Biochemist: The surface this antibody Fv covers is a helical stretch, with nearby loops and a strand, on an L,D-TPase catalytic domain-containing protein from unclassified Gammaproteobacteria.

The target is: MDEVADYGNYSDLPRQITSPGERIFIFSPRLLRWAAYDAQGYQVASGKANGGADFCEELGRPCHTPSGSFRIHAKKGADCISNTFPLPNGGALMPYCMFFQGGFAIHGSPFISNDNTSHGCIRVYTDAAQWLHRYFLQTGTKVIVLPY

The starting Fv is: VH: QVQLTESGPGLVAPSQSLSITCTVSGFSYIFLLVHWVRQPPGKGLEWLVVILFDDYTEYNSALKSRLSISKDNSKSQVFLKMNSLQTDDTAMYYCARSLPMKYWGQGTTLTVSS VL: DIELTQSPATLSVTPGDSVSLSCRASQSIAQMLHWYQQKSHESPRLLIKYAKTLTSGIPSRFSGSGSGTDFTLSINSVETEDFGMYFCQQSYDDDFTFGGGTKLEIK

Backbone model:
């Protein structure tokens, strides 16, 4: 499992964006990539991620991660668990969960498939989640989820 | 491909200050975080400090009053300062990066002796 | 302050033996526990991250287990290259504390 470092690929998210004036986290379900940008628009970290599936068998419906602009509204630590999944009683580990829209969060995972396979959360590697949680994503930090 | 190299004075007298440098190469353009860790001869590892890309820092609480850390992104260098050196500060000093610490330098030895 | 206690301090074994090294935390640290190997005259090498995840390039004879306060590093069929020091480290709080280490030595 690799770290948050960016090894530079044309298919990756841009190394620089127009200055947003604040820290921004961007997730692309199409690229299966997250990136963190400082207030000047320089990418400071990136890594592999996945989001919600086109179809969730456990729910019997699509479960895409909501696209749009959001803000982190709650964070829990290493002990974070889902109250919902696996159905019906929850208990799935969500280390360093960072909620940005209702029950949708960015959180750590030891494994990330090469397709969008979650119930809607953005999964990143656990070392990335810990770095984001401790050092980058605070309550109020902007989260952008790009379209599928 | 990531390489870290420590450099420092080698020998310093008690009560003086230490200044050591970590030079980072092979990483494209962003320091995520850099740690300093020390190891006295024949003993275990002691984490000292971390600095992030935006100059945010966390220090070992027991040593905080004697430590400072800074960096120069244009030179890809991180600087550790430690004041009021004593003989028990004699150790190998490593810089390391990432969380957890995957990339380590070879270390630089500091001897504090009269 | 989170303290990590490693035991035993020294473990003497014959190549081919299987061994377990213990790390105990003074409070729950969830799975935020990492294992490092340090051979003589070398820098530490990350083996296991987040209690159980093997680092890329590390042989599969190494494995980790545990959560909360009790953690174990296991080496299945020790090879001669495995002798050296083993340290655990926590990243749960701001002090990234290391354990005192276990020396794995030839019997």
């Amino acid at each position: 499992m690799d770290e948050v470092a960016d090894y530079g690929n044309y298919s990756d998210l841009p190394r620089q964006i127009t200055s947003p004036g604040e820290r921004i986290f961007i997730f692309s379900p199409r690229l299966l990539r997250w990136a963190a940008y400082d207030a000047q628009g320089y990418q400071v970290a990136s890594g592999k991620a996945n989001g919600g599936a086109d179809f969730c068998e456990e729910l019997g419906r699509p479960c895409h991660t909501p696209s749009g602009s959001f803000r982190i509204h709650a964070k829990k630590g290493a002990d974070c668990i889902s109250n919902t999944f696996p159905l019906p009683n929850g208990g799935a580990l969500m280390p360093y969960c960072m909620f940005f829209q209702g029950g949708f969060a960015i959180h750590g995972s030891p494994f990330i498939s090469n397709d969008n396979t979650s119930h809607g959360c953005i999964r990143v590697y656990t070392d990335a989640a810990q770095w984001l949680h401790r050092y980058f994503l605070q309550t109020g930090t902007k989260v952008i989820v790009l379209p599928y | 491909q990531v390489q870290l190299t420590e450099s420092g004075p080698g020998l310093v007298a008690p009560s003086q200050s230490l200044s050591i440098t970590c030079t980072v190469s092979g990483f494209s353009y962003i320091f995520l975080l850099v740690h300093w860790v020390r190891q006295p001869p024949g003993k275990g590892l002691e984490w000292l400090v971390v600095i992030l890309f935006d100059d945010y820092t966390e220090y070992n609480s027991a040593l905080k009053s004697r430590l400072s850390i800074s960096k120069d992104n244009s030179k890809s260098q991180v600087f550790l300062k430690m004041n009021s050196l004593q003989t028990d500060d004699t150790a190998m000093y490593y810089c390391a990066r990432s969380l957890p610490m995957k990339y380590w330098g070879q270390g630089t030895t500091l001897t504090v002796s009269s | 302050d989170i303290e990590l206690t490693q035991s035993p301090a020294t473990l003497s074994v014959t190549p081919g033996d299987s061994v377990s090294l213990s790390c105990r935390a003074s409070q729950s640290i969830a799975q935020m526990l990492h294992w490092y190997q340090q051979k003589s005259h070398e820098s530490p090498r990350l083996l296991i991250k987040y209690a159980k995840t093997l680092t890329s390039g590390i042989p599969s004879r190494f494995s980790g287990s545990g959560s909360g306060t009790d953690f174990t590093l296991s080496i299945n069929s020790v090879e001669t290259e495995d002798f050296g020091m083993y340290f655990c480290q926590q990243s749960y709080d701001d002090d990234f504390t290391f354990g005192g280490g276990t020396k794995l030595e030839i019997k």

Structural biologist: The structures and binding outcomes here are predictions, with no measurements behind them. Numbering runs sequentially along each chain, without an antibody scheme, and residues with no heavy-chain or light-chain label are the target's. Each mutant is built on, and compared with, the best design so far: the baseline.

Biochemist: What does heavy-chain L52S do? The leucine rests against target Tyr135.

Structural biologist: It is predicted to improve binding greatly, and becomes the baseline. Serine still touches Tyr135, while the Fv shifts and heavy-chain Glu58 gains a salt bridge to Arg134 and a hydrogen bond to Tyr135. The smaller side chain probably makes room for this arrangement.

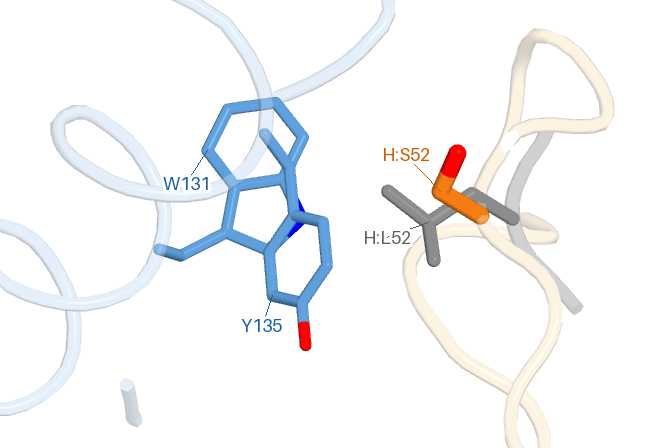
Heavy-chain L52S, with the old side chain gray, the new one orange, and target Trp131 and Tyr135 blue. Each close-up shows one of several predicted models, with close polar atoms joined by dashes; only those that persist from model to model count as bonds in the text.

Biochemist: And heavy-chain L99Y + light-chain Y50N? The leucine touches Gln130; the tyrosine hydrogen-bonds to it and lies against Thr126 and Asp127.

Structural biologist: The pair is predicted to be very harmful. The Fv cannot be placed reliably on the target, so there are no contacts to explain why.

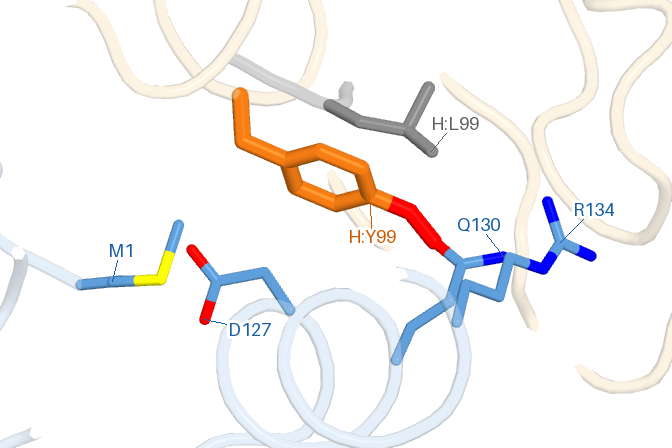
Heavy-chain L99Y with target Asp127, Gln130 and Arg134.

Biochemist: Light-chain Y50H+D93N changes that same tyrosine, plus an aspartate with a backbone hydrogen bond to Arg134. What follows?

Structural biologist: It is predicted to be neutral, so the baseline stays. In a shifted complex, histidine keeps Thr126 and Asp127 but loses the Gln130 bond, and asparagine keeps the backbone bond. Another ring may be an adequate substitute, and a backbone bond needs no charge.

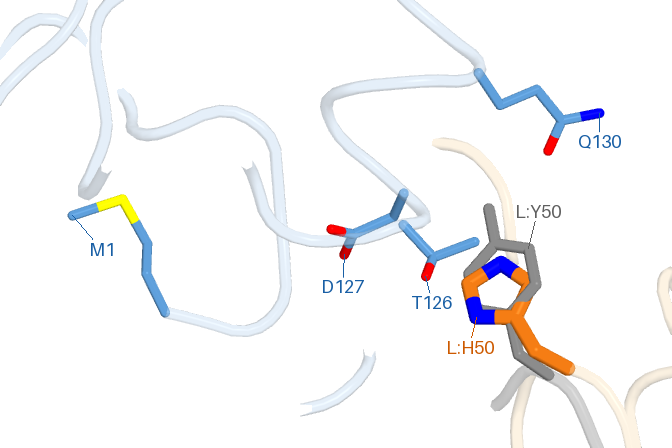
Light-chain Y50H with target Thr126, Asp127 and Gln130.

Biochemist: What about heavy-chain F53L+E58W? The phenylalanine sits among Arg23, Val44, Trp131 and Phe136, and the glutamate holds Arg134 and Tyr135.

Structural biologist: This is predicted to impair binding severely. No trustworthy complex emerges. Removing both a well-surrounded ring and a charge pair could be responsible, but I cannot separate them.

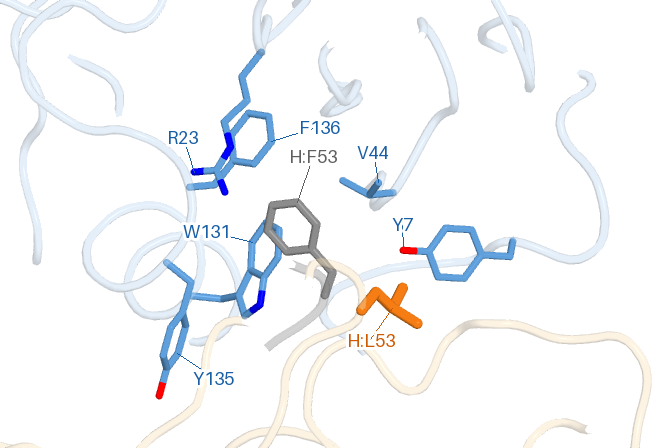
Heavy-chain F53L with target Arg23, Val44, Trp131 and Phe136.

Biochemist: Suppose that partner of Arg134 and Tyr135 keeps its charge, as in heavy-chain E58D?

Structural biologist: The swap is predicted to be deleterious. Aspartate hydrogen-bonds to Tyr135 but loses the Arg134 salt bridge. Being one carbon shorter, it probably reaches both partners less easily.

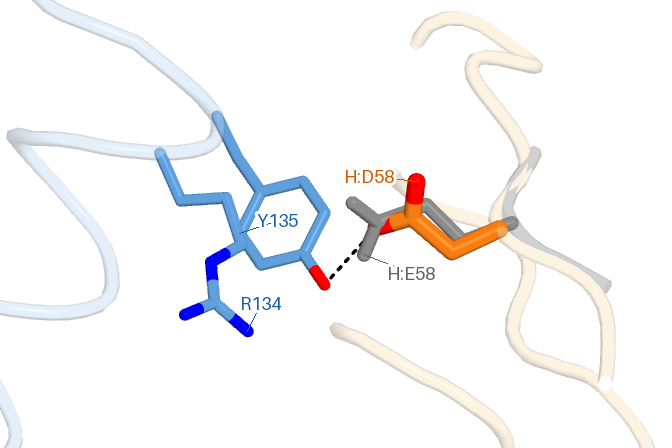
Heavy-chain E58D with target Arg134 and Tyr135.

Biochemist: In heavy-chain I30R+S98M, the isoleucine only grazes Val44 and the serine has no lasting partner. How does it fare?

Structural biologist: It is predicted to be beneficial, and both swaps carry forward. Arginine settles against Val44, while methionine and heavy-chain Leu32 both reach Tyr7. The longer side chains plausibly cover more surface, though neither can take sole credit.

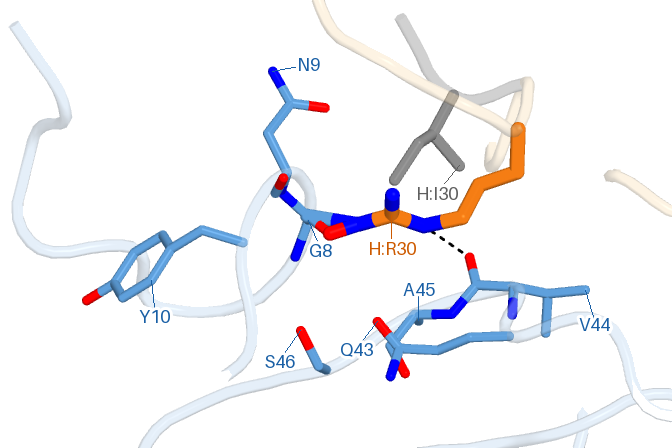
Heavy-chain I30R with target Tyr10, Gln43 and Val44.

Biochemist: Take heavy-chain Y29E+R30Q+L32G. The tyrosine touches Arg15, the arginine Val44, and the leucine Tyr7, Val44, Ala45 and Trp131.

Structural biologist: That mutant is predicted to be strongly deleterious. None of the replacements keeps a stable contact. The loop seems to need nonpolar bulk against this patch, and glycine may also loosen it.

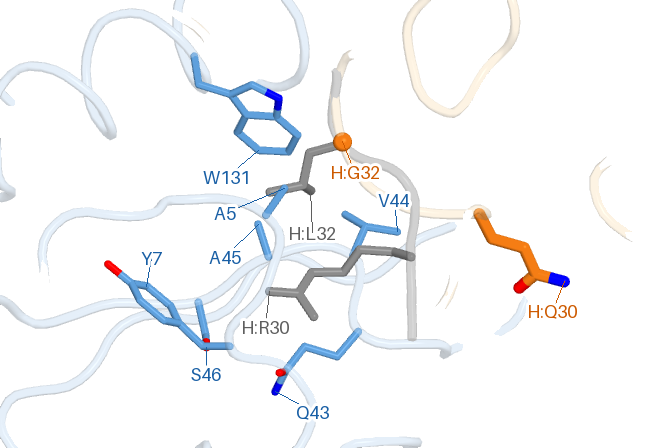
Heavy-chain R30Q+L32G with target Tyr7, Val44, Ala45 and Trp131.

Biochemist: How about heavy-chain E58D+L99G + light-chain S91R? The glutamate holds Arg134 and Tyr135, the leucine has a backbone bond with Tyr7, and the serine hydrogen-bonds to Gln130.

Structural biologist: Together they are predicted to impair binding. The Fv shifts, aspartate manages both bonds this time, and arginine lies against Gln130. Glycine touches nothing consistently, and heavy-chain Leu32 and Met98 also leave Tyr7, which may account for the cost.

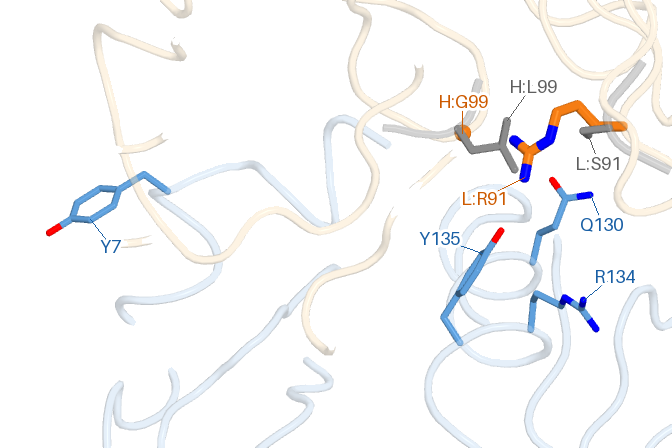
Light-chain S91R + heavy-chain L99G with target Tyr7, Gln130 and Arg134.

Biochemist: Heavy-chain Leu33 lies against Trp131 and Tyr135. What happens with heavy-chain L33E?

Structural biologist: It is predicted to be harmful. Glutamate gains a hydrogen bond to Trp131, but heavy-chain Glu58 loses its bonds to Arg134 and Tyr135, and light-chain Lys49 its salt bridge to Asp6. In this setting, the new bond apparently fails to repay the lost contacts.

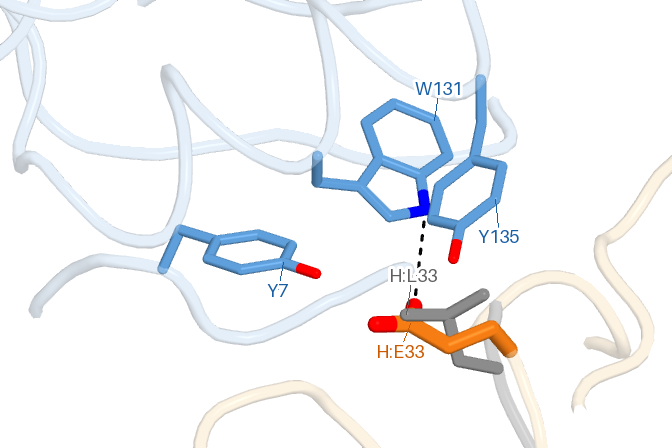
Heavy-chain L33E with target Tyr7, Trp131 and Tyr135.

Biochemist: And heavy-chain L33T + light-chain S91R, replacing that leucine and the serine bonded to Gln130?

Structural biologist: The combination is predicted to impair binding sharply. Threonine only brushes Trp131. Arginine hydrogen-bonds to Tyr135 but presses against Arg134, which loses light-chain Asp93 and Phe96 as partners. Thinner packing and repulsion between positive charges may both contribute.

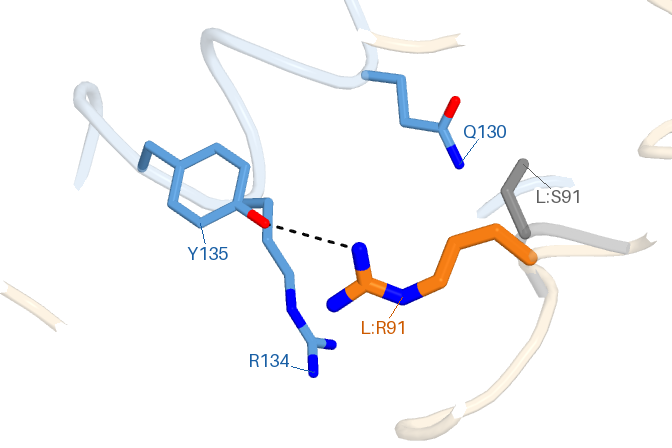
Light-chain S91R with target Gln130, Arg134 and Tyr135.

Biochemist: Heavy-chain L33E + light-chain D94E alters the same leucine and an aspartate salt-bridged to Arg134. What is the verdict?

Structural biologist: It is predicted to be highly deleterious. The heavy-chain glutamate merely skims Tyr7, Trp131 and Tyr135, and the light-chain one hardly meets Arg134. Packing and a salt bridge seem to be lost with little in return.

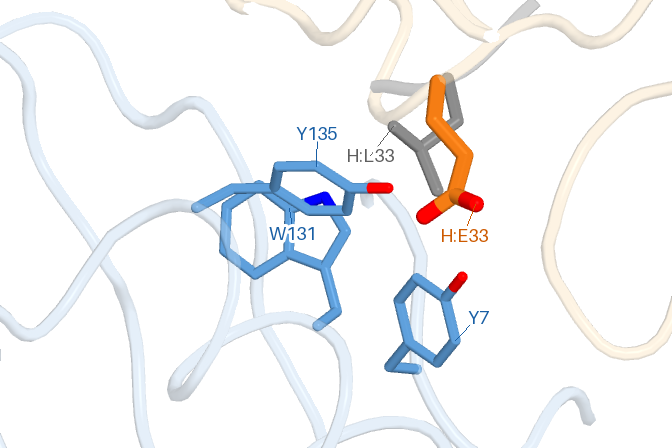
Heavy-chain L33E beside target Tyr7, Trp131 and Tyr135.

Biochemist: What of heavy-chain Y29R+F53P? The tyrosine touches Arg15, and the phenylalanine Arg23, Val44, Trp131 and Phe136.

Structural biologist: The pair is predicted to impair binding greatly. Arginine lands near the likewise positive Arg15, proline scarcely reaches Val44 and Trp131, and the shifted Fv loses contacts with Tyr7. Repulsion and the missing aromatic ring are both plausible causes.

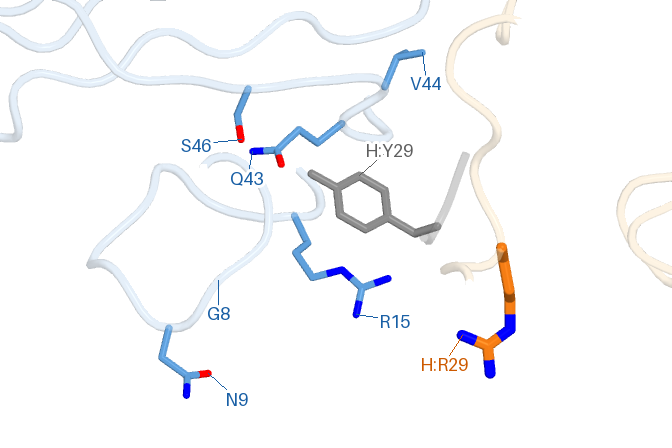
Heavy-chain Y29R with target Arg15, Gln43 and Val44.

Biochemist: Heavy-chain S52L returns the serine resting on Tyr135 to leucine. What does that do?

Structural biologist: The reversal is predicted to be very harmful, so serine stays. Leucine still touches Tyr135, but heavy-chain Glu58 loses its bonds to Arg134 and Tyr135. That supports the idea that bulk here hinders the surrounding fit.

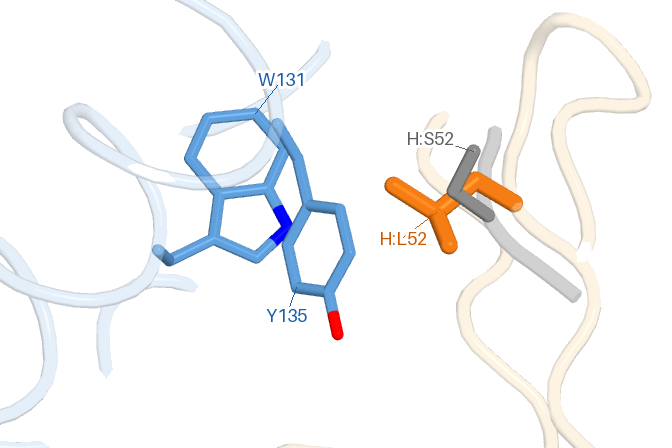
Heavy-chain S52L with target Trp131 and Tyr135.

Biochemist: Consider heavy-chain Y29L+L32N, at the tyrosine on Arg15 and the leucine among Tyr7, Val44, Ala45 and Trp131.

Structural biologist: This is predicted to be severely deleterious. The Fv moves, the new leucine finds no steady partner, and asparagine only grazes Gly8. A polar amide probably suits that largely nonpolar patch poorly, though the swaps are not separated.

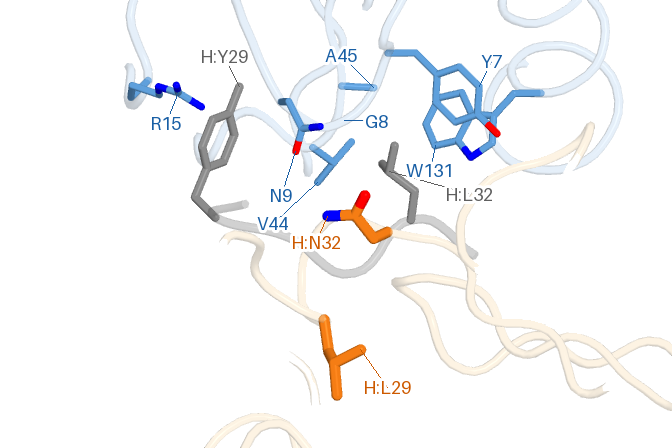
Heavy-chain Y29L+L32N with target Tyr7, Gly8, Arg15 and Val44.

Biochemist: And heavy-chain L33E+M101L + light-chain S91N? The leucine touches Trp131 and Tyr135, the methionine has no regular target contact, and the serine bonds to Gln130.

Structural biologist: The mutant is predicted to be helpful, and becomes the baseline. Glutamate now hydrogen-bonds to both Tyr7 and Trp131 while resting on Tyr7 and Tyr135. Asparagine keeps Gln130 and adds a backbone bond to Arg134; heavy-chain Leu101 stays off the target. Heavy-chain Leu99 gains Gln130 and Trp131, although heavy-chain Glu58 loses its bonds. Since the glutamate swap alone is predicted to be harmful, its companions may help seat it or outweigh its cost.

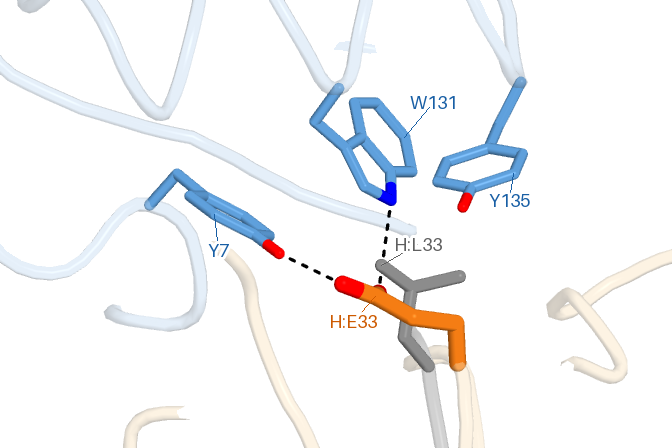
Heavy-chain L33E near target Tyr7, Trp131 and Tyr135.

Biochemist: Light-chain F96P replaces a ring that now only brushes Arg134. What is the effect?

Structural biologist: It is predicted to be harmless, but is not carried forward. Proline makes no lasting contact, suggesting that the ring adds little in this baseline.

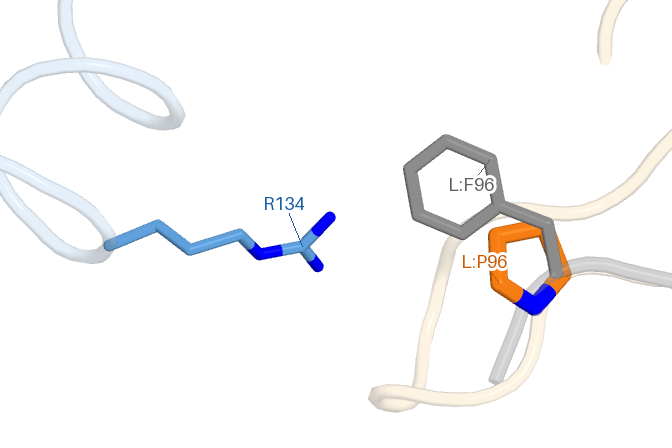
Light-chain F96P with target Arg134.

Biochemist: What about heavy-chain F31Q + light-chain K49Y+S56G? The phenylalanine touches Val44, the lysine touches Val4 and salt-bridges to Asp127, and the serine has no steady partner.

Structural biologist: These are predicted to impair binding. Glutamine still meets Val44, but neither tyrosine nor glycine engages the target. The missing salt bridge is a reasonable suspect, though no mutant isolates it.

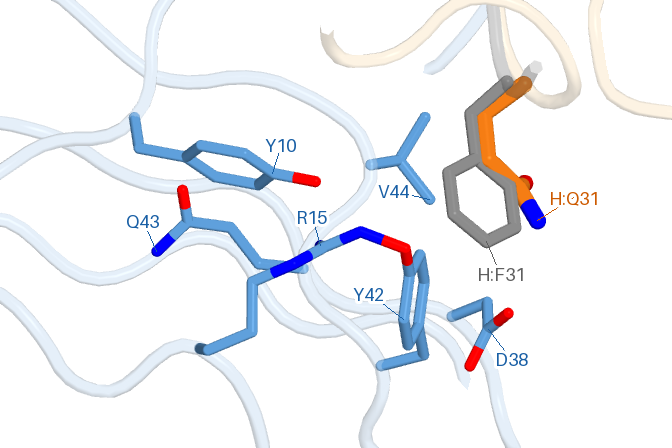
Heavy-chain F31Q with target Tyr10, Gln43 and Val44.

Biochemist: Which design comes out best overall?

Structural biologist: The one carrying heavy-chain I30R+L33E+L52S+S98M+M101L + light-chain S91N. These swaps are predicted to improve binding greatly over the start, with a confidently modelled interface.

Its sequence is: VH: QVQLTESGPGLVAPSQSLSITCTVSGFSYRFLEVHWVRQPPGKGLEWLVVISFDDYTEYNSALKSRLSISKDNSKSQVFLKMNSLQTDDTAMYYCARMLPLKYWGQGTTLTVSS VL: DIELTQSPATLSVTPGDSVSLSCRASQSIAQMLHWYQQKSHESPRLLIKYAKTLTSGIPSRFSGSGSGTDFTLSINSVETEDFGMYFCQQNYDDDFTFGGGTKLEIK

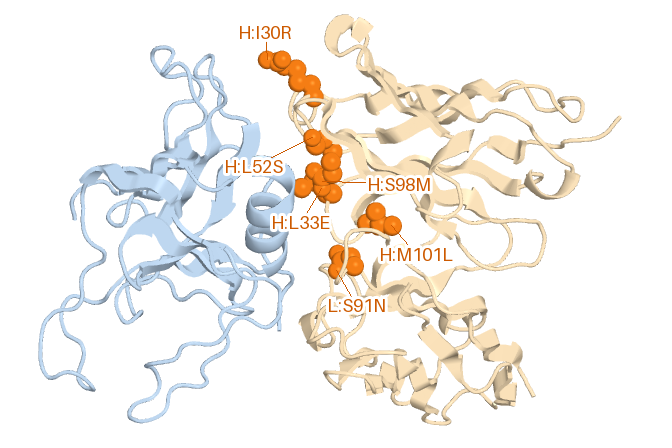
The whole final complex, with the target pale blue, the binder pale orange, and side chains that differ from the start as orange spheres.

Biochemist: So what does this target want from a binder?

Structural biologist: The predictions favor covering Tyr7, Val44, Trp131 and Phe136 with substantial nonpolar side chains: heavy-chain Leu32, Phe53, Met98 and Leu99. Beside Tyr135 they favor a small residue, heavy-chain Ser52. Heavy-chain Glu33 is favored only alongside its companion swaps, where it bonds to both Tyr7 and Trp131.

Around that core, the favored design offers polar partners: light-chain Asn91 and Tyr50 for Gln130, light-chain Asp94 for Arg134, light-chain Lys49 for Asp127, and heavy-chain Asp54 for Arg23. The predictions disfavor leucine at heavy-chain 52 and, where it bridges to Arg134, shortening heavy-chain Glu58. With less certainty, because those swaps come in groups, they also disfavor stripping bulk from the nonpolar contacts or placing positive charges beside Arg15 or Arg134.